Sequence edits in an antibody Fv directed at flagellar assembly factor FliW

The target, FliW from Bacillaceae: MNIKTRYHEEIEVSKEDIIYFGSGIPGFPEDKEFINLPLGMDSSFSILQSINNEELGFVIAEPFSFFKEYEFDLDESVITQLKIKDKTDIIIYSIVTLGDSLATSTVNLQAPIIINKRESLGKQAILNTDKYHTKHVLATKKQMGQEG

The starting Fv, with VH and VL each numbered sequentially: VH: EVQLVESGGGLVQPGGSLRLSCAASGFTLGDYGMNWVRQAPGKGLEWVGEILSSDFDGTTHYAESVKGRFTISRDDSKNSLYLQMNSLKTEDTAVYYCARGRKARPYLFGPELYEFPWGQGTTVTVSS VL: DIVMTQTPLSLSVTPGQPASISCKSSQSFSSFIADLYFNWVLQKPGQSPQRLIYETSNRDSGVPDRFSGSGSGTDFTLKISRVEAEDVGVYYCMQNAYFLTFGQGTKLEIK

Backbone model:
């Protein structure tokens, strides 16, 4: 099937690429079908694009590339809902909130996107820990390539 | 509706001081990064400096040409942005604009599409 | 410091003909996310600057579809498929992935 997207224009989508979010994503319970579309040649970022709403996409990142000590245990309800049988089934993404610059952009480490790649099922899960927050700085102004 | 109105411009001698104001309406100024931008007569746009949102403790940054002479501040109770200009030079003669940074959001599209409103500008003339 | 270099600095176009403006950044935006902070601004005669294109390629509200933006990394382009009399003004590229910076401007005139 073909869908229109804001940043990838019109693309062809096969059923194997669709990830089903049974409860949607918080704030968007009616959007239950998504596809992961890479952003450019660098695969560190992508868009989690709604199949049924061309206006809805989330910028996501692989959190381990930026936060090397990021780790957590999955709740049993999440394991059951996503039909997770093996750790190798799991892909983790974090939603990026774009600020007015890269220095004010943040990553939500408290509520990762959990995907069972074998079953094509996904959920945004809220971690029950005080180690992680919804706003972790992606970069500082100093780190963004400033030199004299 | 979102609106920015600059004021406080005028004629000042070299070495003098002037304070510009930017009154914001239709949004909470402290929730956004804010910028001052200027345009000298017949010239292009030049960034002057910024103040980050309250989430970033109102950190300020300045262009090298004004660093040490200009100070940006914010008064949340009046929803207003200020530019204190000291030790003014003739090359500071310009129209000064305030501009709001883009909205922070976890999704690429939504009901808020207006990311960079500009004011109408206020004119500063530095002349003997 | 990032420098944004526009070419040409002046453009005189017969109505109905295409126009193209290039903007090159002195430093690569090392991530696609940085390209989401690239914009084009139009300043019509006697007016304040107004945004035309945001996030490299998205037209702002009310901008005609004859305007298009493209690019990535260090190289960005604004195209006008058919120039009209109302398009006169100075066009600036602008980025705010880092400190806000502008190109020198391109003055568009009608022949």
């Amino acid at each position: 099937m073909n869908i229109k997207t804001r940043y990838h224009e019109e693309i062809e989508v096969s059923k194997e690429d669709i990830i089903y979010f049974g409860s949607g994503i918080p704030g968007f319970p009616e959007d239950k079908e998504f596809i992961n579309l890479p952003l450019g040649m660098d695969s560190s970022f992508s868009i989690l694009q709604s199949i049924n709403n061309e206006e809805l996409g989330f910028v996501i990142a692989e959190p381990f590339s930026f936060f090397k000590e990021y780790e957590f245990d999955l709740d049993e309800s999440v394991i059951t809902q996503l039909k997770i049988k093996d750790k190798t089934d799991i892909i983790i993404y974090s939603i990026v909130t774009l600020g007015d610059s890269l220095a004010t952009s943040t990553v939500n480490l408290q509520a990762p996107i959990i995907i069972n790649k074998r079953e094509s099922l996904g959920k945004q899960a809220i971690l029950n820990t005080d180690k992680y927050h919804t706003k972790h700085v992606l970069a500082t102004k100093k780190q963004m390539g400033q030199e004299g | 509706e979102v609106q920015l109105v600059e004021s406080g411009g005028g004629l000042v001698q070299p070495g003098g001081s002037l304070r510009l104001s930017c009154a914001a309406s239709g949004f909470t100024l402290g929730d956004y990064g804010m910028n001052w931008v200027r345009q000298a007569p017949g010239k292009g746009l030049e960034w002057v400096g910024e103040i980050l949102s309250s989430d970033f403790d109102g950190t300020t940054h300045y262009a090298e040409s004004v660093k040490g002479r200009f100070t940006i501040s914010r008064d949340d109770s009046k929803n207003s942005l200020y530019l204190q200009m000291n030790s003014l030079k003739t090359e500071d003669t310009a129209v000064y604009y305030c501009a709001r940074g883009r909205k922070a959001r976890p999704y690429l599209f939504g009901p808020e599409l207006y990311e960079f409103p500009w004011g109408q500008g206020t004119t500063v003339t530095v002349s003997s | 410091d990032i420098v944004m270099t526009q070419t040409p600095l002046s453009l005189s176009v017969t109505p109905g003909q295409p126009a193209s403006i290039s903007c090159k950044s002195s430093q690569s935006f090392s991530s696609f996310i940085a390209d989401l902070y690239f914009n084009w601004v139009l300043q019509k005669p006697g007016q304040s600057p107004q945004r035309l294109i945001y996030e490299t390629s998205n037209r702002d509200s009310g901008v005609p579809d004859r305007f298009s933006g493209s690019g990535s990394g260090t190289d960005f382009t604004l195209k006008i498929s058919r120039v009209e009399a109302e398009d006169v003004g100075v066009y600036y590229c602008m980025q705010n992935a880092y400190f806000l910076t502008f190109g020198q401007g391109t003055k568009l005139e009608i022949k």

All structures and binding outcomes described here were computed predictions, and none was measured experimentally.

1. The first design carried VH Ala104→Thr + VL Phe32→Ile + VL Ala97→His. VH Ala104 had grazed target residues 97–99, VL Phe32 had rested on target Leu39, and VL Ala97 had met target Leu102 through packing and a backbone hydrogen bond. Predicted affinity was lower, so the starting Fv remained the baseline. The histidine added a backbone bond to target Ala103, but lost contacts elsewhere, including VH Glu50's salt bridge to target Lys141, may have outweighed it.

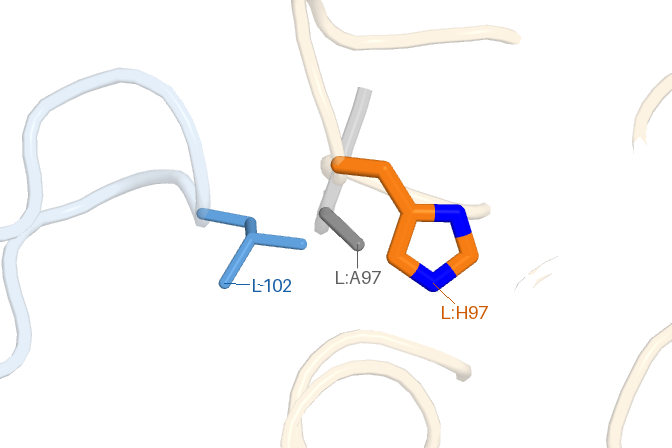
VL Ala97→His beside target Leu102, with the old side chain gray, the new one orange and the target blue. Throughout, dashed lines are the polar contacts of just the one model drawn; some don't hold up in repeat predictions, and the text doesn't count them.

2. In VH Arg102→Pro + VL Phe32→Gly + VL Phe99→Tyr, the arginine had lain against target Gly99 and Asp100, and the phenylalanines against target Leu39 and Lys141, respectively. Predicted affinity was much higher, and this design became the baseline. Proline retained the Asp100 contact, glycine only brushed Leu39, and tyrosine reached target Gln146. VH Arg105 and VL Tyr98 gained packing against target Leu98 and Leu102, respectively. A stiffer CDR-H3 and a less crowded CDR-L1 may have seated better, although no edit was tested alone.

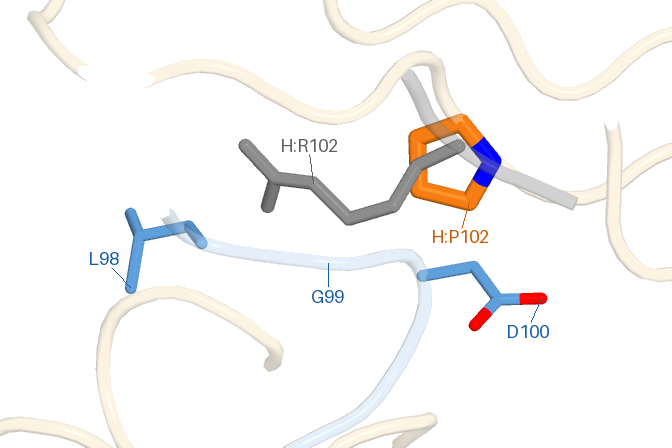
VH Arg102→Pro with target Leu98, Gly99 and Asp100.

3. Next came VL Phe29→Leu + VL Tyr37→Phe + VL Tyr99→Pro. VL Phe29 had contacted target Met144, and VL Tyr99 target Gln146. VL Tyr37 had covered target loop 98–102, hydrogen-bonding to the target's Gly99 backbone and Ser105. With predicted affinity essentially unchanged, the baseline stood. The new phenylalanine kept most of the loop packing, while leucine and proline made no lasting contacts. The lost interactions were perhaps dispensable, or offset by new packing of VH Phe109 against target Arg6 and Tyr7.

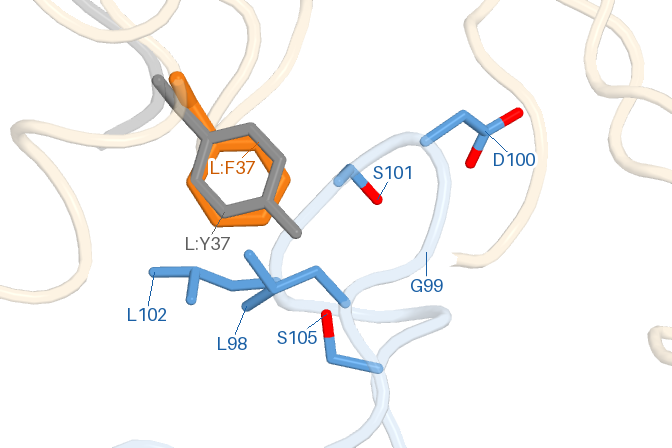
VL Tyr37→Phe with target residues 98–102 and Ser105.

4. This design combined VL Ser30→Leu + VL Tyr37→Phe + VL Asn58→Val. The serine had scarcely reached target Phe45 and the asparagine target Arg6, while the tyrosine had lain along target loop 98–102. Higher predicted affinity made this the new baseline. Leucine settled against target Phe45, Phe66 and Leu102, phenylalanine stayed on the loop, and valine remained peripheral. The VH Gly110 backbone also gained a hydrogen bond to target Arg6. Covering a hydrophobic patch with leucine plausibly contributed to the joint gain.

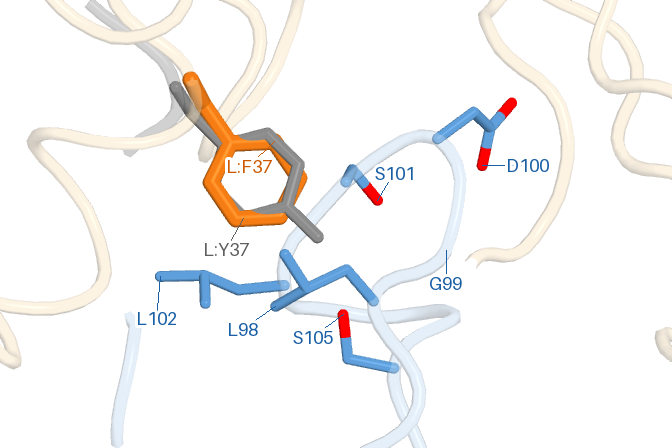
VL Tyr37→Phe beside the target's Leu98–Leu102 stretch and Ser105.

5. The edits were VH Gly101→Arg + VH Lys103→Arg + VH Leu108→Lys. The glycine and original lysine had skimmed target Asp100 and Leu98, whereas the leucine had packed against target Ile47 and Val59 and bonded to the target's Gly57 backbone. Predicted affinity was much lower, and the baseline was kept. VH Arg101 formed a salt bridge with Asp100, but the leucine's contacts disappeared, as did hydrogen bonds to target Leu98 and Arg6. A charged side chain was probably ill suited to the leucine's nonpolar site.

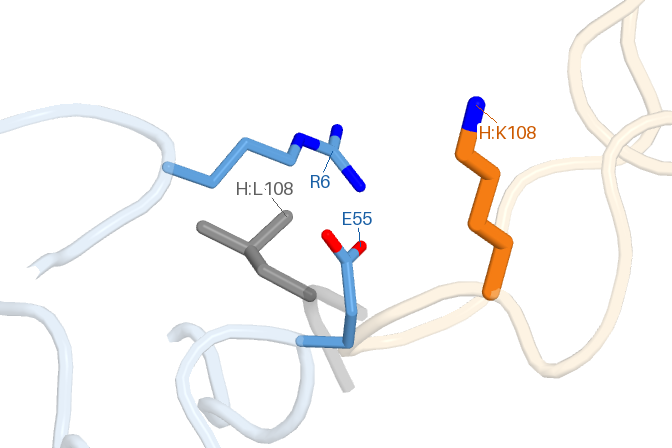
VH Leu108→Lys with target Arg6 and Glu55, the old binder superimposed on the new pose.

6. VH Tyr107→Val + VH Leu108→Trp + VL Tyr54→Ile altered a ring lying on target Phe28 and Phe58, the same leucine, and a framework residue grazing target Arg6. The design had lower predicted affinity and was set aside. Tryptophan reached target Arg6, Tyr7, Ile47 and Gly57, but lacked the leucine's backbone bond and its contact with target Val59. Valine lost the aromatic packing. One replacement may have been too large and the other too small.

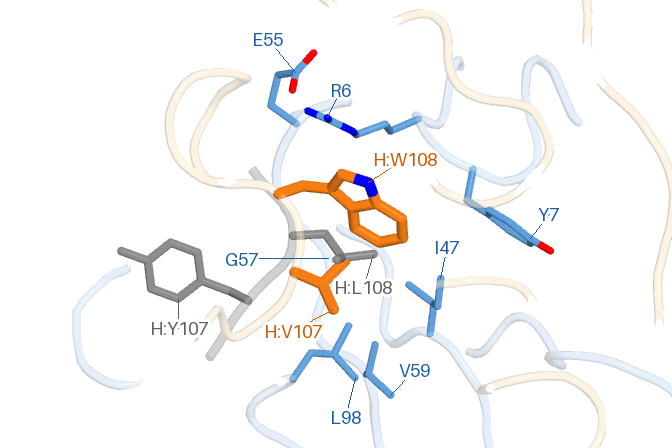
VH Tyr107→Val + VH Leu108→Trp with target residues including Tyr7, Ile47, Gly57 and Val59.

7. Before VH Phe109→Tyr + VL Phe37→Ile + VL Glu55→Asp, VH Phe109 had touched target Phe28 and Leu56 and paired with the backbone of target Glu55. VL Phe37 had lain on target loop 98–102, and VL Glu55 had formed a salt bridge with target Arg6. Predicted affinity came out far lower, leaving the baseline unchanged. Tyrosine packed only against target Glu55, isoleucine only against target Leu102, and the bridge was gone. The smaller VL side chains likely lacked the necessary reach.

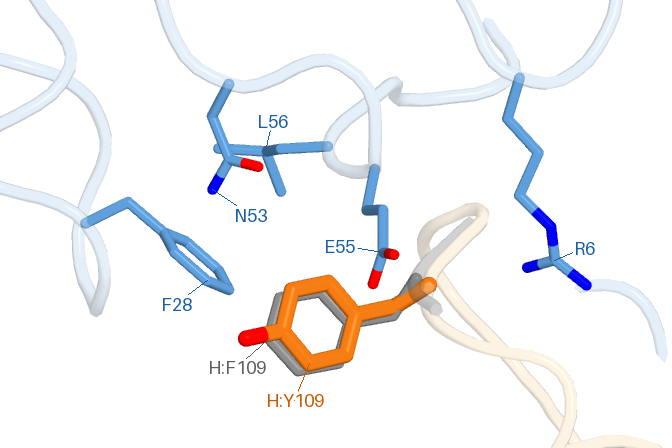
VH Phe109→Tyr with target Arg6, Phe28, Asn53, Glu55 and Leu56.

8. In VH Arg105→Pro + VH Pro106→Ala + VL Tyr99→Phe, the arginine had shared a backbone hydrogen bond with target Leu98. The original proline had brushed target Phe58 and residues 95–97, and the tyrosine by now had no stable partner. Much lower predicted affinity excluded these edits. The complex could not be modelled reliably, so new contacts were unknown. Proline lacks an amide hydrogen and might have disrupted the pairing with Leu98.

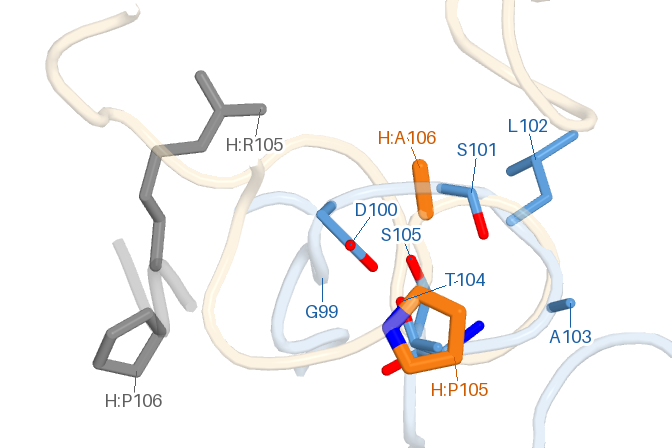
VH Arg105→Pro + VH Pro106→Ala, overlaid on the earlier pose, with target residues 99–105.

9. VL Leu30→Ile + VL Gly32→Leu + VL Tyr99→Asp replaced the leucine on target Phe45, Phe66 and Leu102, the glycine near target Leu39 and Gly40, and the unengaged tyrosine. Predicted affinity was lower, and the baseline held. VL Leu32 packed against Leu39 and Gly40, and VL Asp99 formed a salt bridge with target Lys141, but VL Ile30 made no persistent contact. The gains apparently did not repay uncovering the hydrophobic patch.

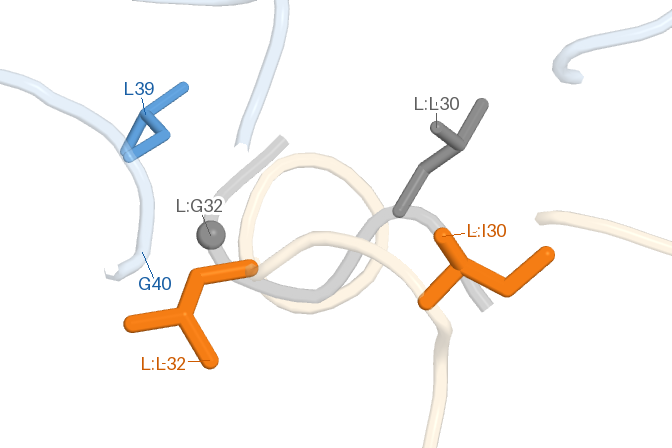
VL Leu30→Ile + VL Gly32→Leu with target Leu39 and Gly40, the old binder superimposed on the new pose.

10. This design introduced VH Arg105→Phe + VL Phe29→Met + VL Ile33→Tyr. The arginine had bonded to target Leu98, the original phenylalanine had touched target Met144, and the isoleucine had nestled among target Leu39, Phe45, Val59, Leu98 and Leu102. Predicted affinity was far lower, and the edits were dropped. No dependable binding geometry emerged, so crowding of the isoleucine's site by tyrosine remained only a conjecture.

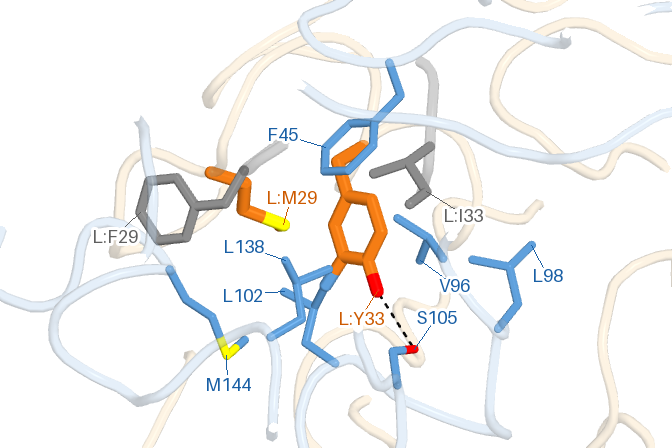
VL Phe29→Met + VL Ile33→Tyr with target residues including Phe45, Leu98, Leu102 and Met144.

11. VH Arg105→Pro + VH Phe109→Gly + VL Leu30→Ser changed the backbone partners of target Leu98 and Glu55, along with the leucine on the target's Phe45 patch. The baseline stayed, as predicted affinity was much lower. The Fv's placement was uncertain, but removing large hydrophobic side chains while altering CDR-H3 flexibility could have been responsible.

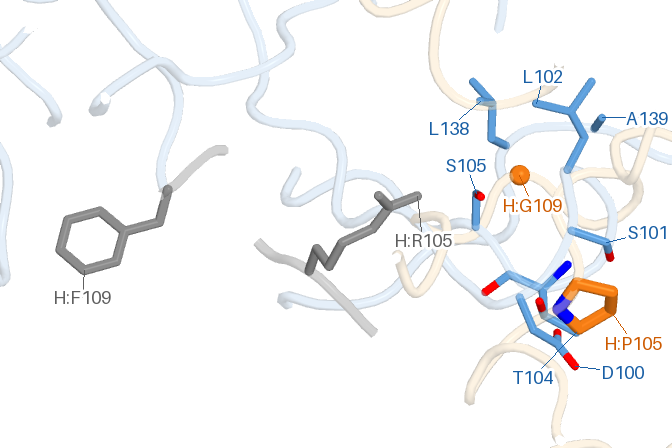
VH Arg105→Pro + VH Phe109→Gly, overlaid on the earlier pose, with target residues including Asp100, Leu102 and Leu138.

12. In VH Pro106→Ser + VL Phe29→Leu + VL Asp35→Gly, proline had bordered target Phe58 and residues 95–97, phenylalanine had rested on target Met144, and aspartate had grazed target Tyr7. Predicted affinity was lower, and the design was not adopted. Serine packed against target Thr97, but leucine lost Met144, VL Phe37 left target Asp100, and VH Gly110 lost its bond to target Arg6. Greater loop flexibility was a possible cause.

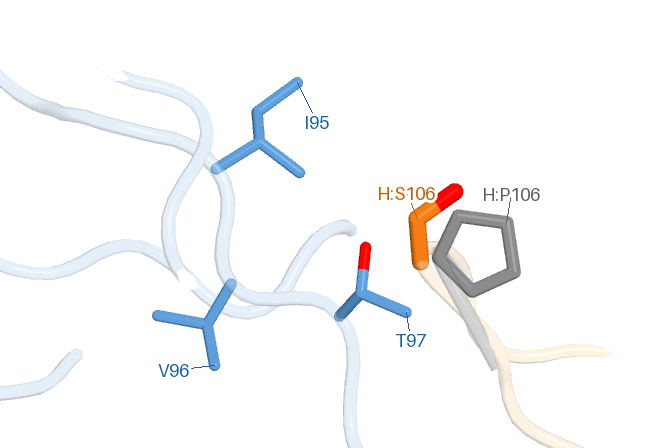
VH Pro106→Ser with target Ile95, Val96 and Thr97.

13. VH Arg105→Met + VH Pro106→His + VL Asn96→Leu replaced the arginine paired with target Leu98, its loosely contacting neighbour, and an asparagine bonded to the target's Asp100 backbone. The result was much lower predicted affinity, so the baseline remained. Methionine preserved the backbone pairing, and histidine packed against target Phe58, Ile95 and Thr97. However, the asparagine's bond and that from VH Gly110 to target Arg6 vanished, suggesting that added packing could not compensate for disturbed polar contacts.

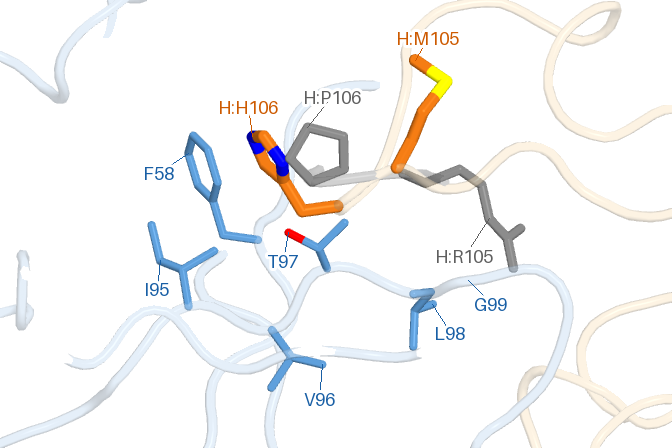
VH Arg105→Met + VH Pro106→His with target Phe58 and residues 95–99.

14. Before VH Pro102→Lys + VL Gly32→Leu + VL Ala34→Ile, proline had leaned on target Asp100, glycine had skimmed target Leu39 and Gly40, and alanine had just reached target Leu102. Predicted affinity was far lower, and no edit was retained. The modelled complex was too uncertain for contacts to explain this, although these positions may have had little room for larger residues.

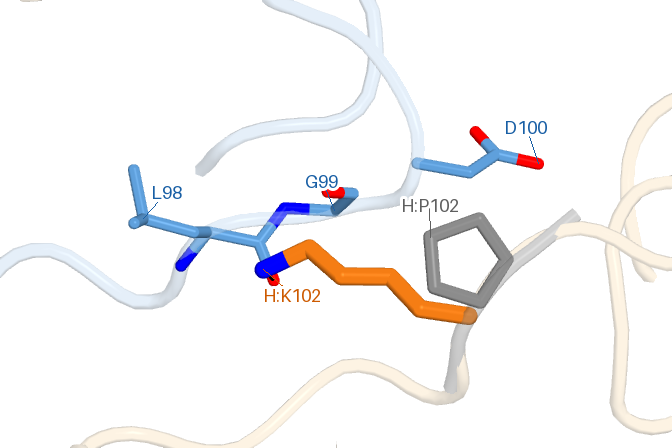
VH Pro102→Lys with target Leu98, Gly99 and Asp100.

15. In VH Gly110→Glu + VL Ala34→Leu + VL Glu55→Arg, the glycine backbone and original glutamate had both held target Arg6, while alanine had grazed target Leu102. Much lower predicted affinity left the baseline in place. The new arginine packed against target Tyr7, the other replacements found no stable partner, and VH Arg105 lost its bond to target Leu98. Reversing the charge beside Arg6 probably contributed.

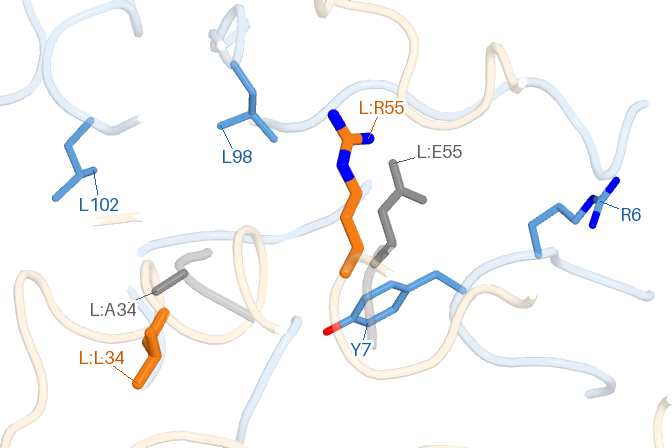
VL Ala34→Leu + VL Glu55→Arg with target Arg6, Tyr7, Leu98 and Leu102.

Design 4 was the best overall, with a confidently modelled interface and much higher predicted affinity than the starting Fv. It carried VH Arg102→Pro + VL Phe32→Gly + VL Phe99→Tyr from design 2, together with VL Ser30→Leu + VL Tyr37→Phe + VL Asn58→Val.

Its sequence: VH: EVQLVESGGGLVQPGGSLRLSCAASGFTLGDYGMNWVRQAPGKGLEWVGEILSSDFDGTTHYAESVKGRFTISRDDSKNSLYLQMNSLKTEDTAVYYCARGPKARPYLFGPELYEFPWGQGTTVTVSS VL: DIVMTQTPLSLSVTPGQPASISCKSSQSFLSGIADLFFNWVLQKPGQSPQRLIYETSVRDSGVPDRFSGSGSGTDFTLKISRVEAEDVGVYYCMQNAYYLTFGQGTKLEIK

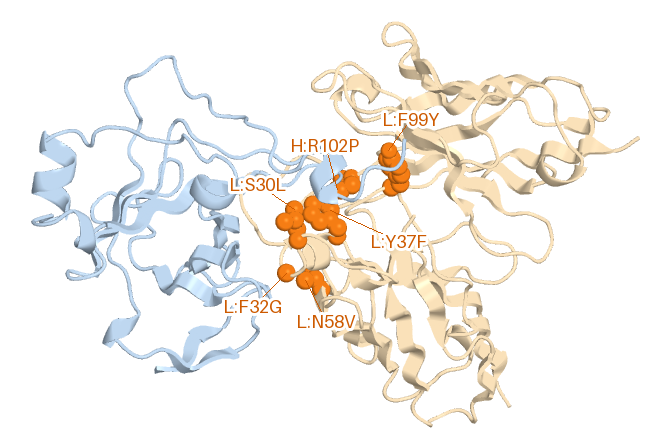
The final complex, with the target pale blue, the binder pale orange and side chains differing from the start as orange spheres.

Although grouped edits left individual preferences tentative, the predictions favored closely fitting hydrophobic side chains. In VL, Leu30, Ile33, Leu36 and an aromatic ring at 37 covered the surface around target Leu39, Phe45, Leu98 and Leu102. In VH, aromatic Tyr107 and Phe109 met target Phe28, while aliphatic Leu108 fitted target Ile47 and Val59. The favored polar contacts were backbone bonds from VH 105 and 108–110 and VL 97, VL Asn96's bond to target Asp100, and VL Glu55's salt bridge to target Arg6. The unedited CDR-H2 added contacts with target Thr104 and Lys135.

The predictions also favored prolines at VH 102 and 106, arginine at VH 105, and small residues at VH 110, VL 32 and VL 34. They argued against charge or extra bulk at VH 108, shortening VL Glu55 or reversing its charge, and trading hydrophobic packing or backbone bonds for new salt bridges.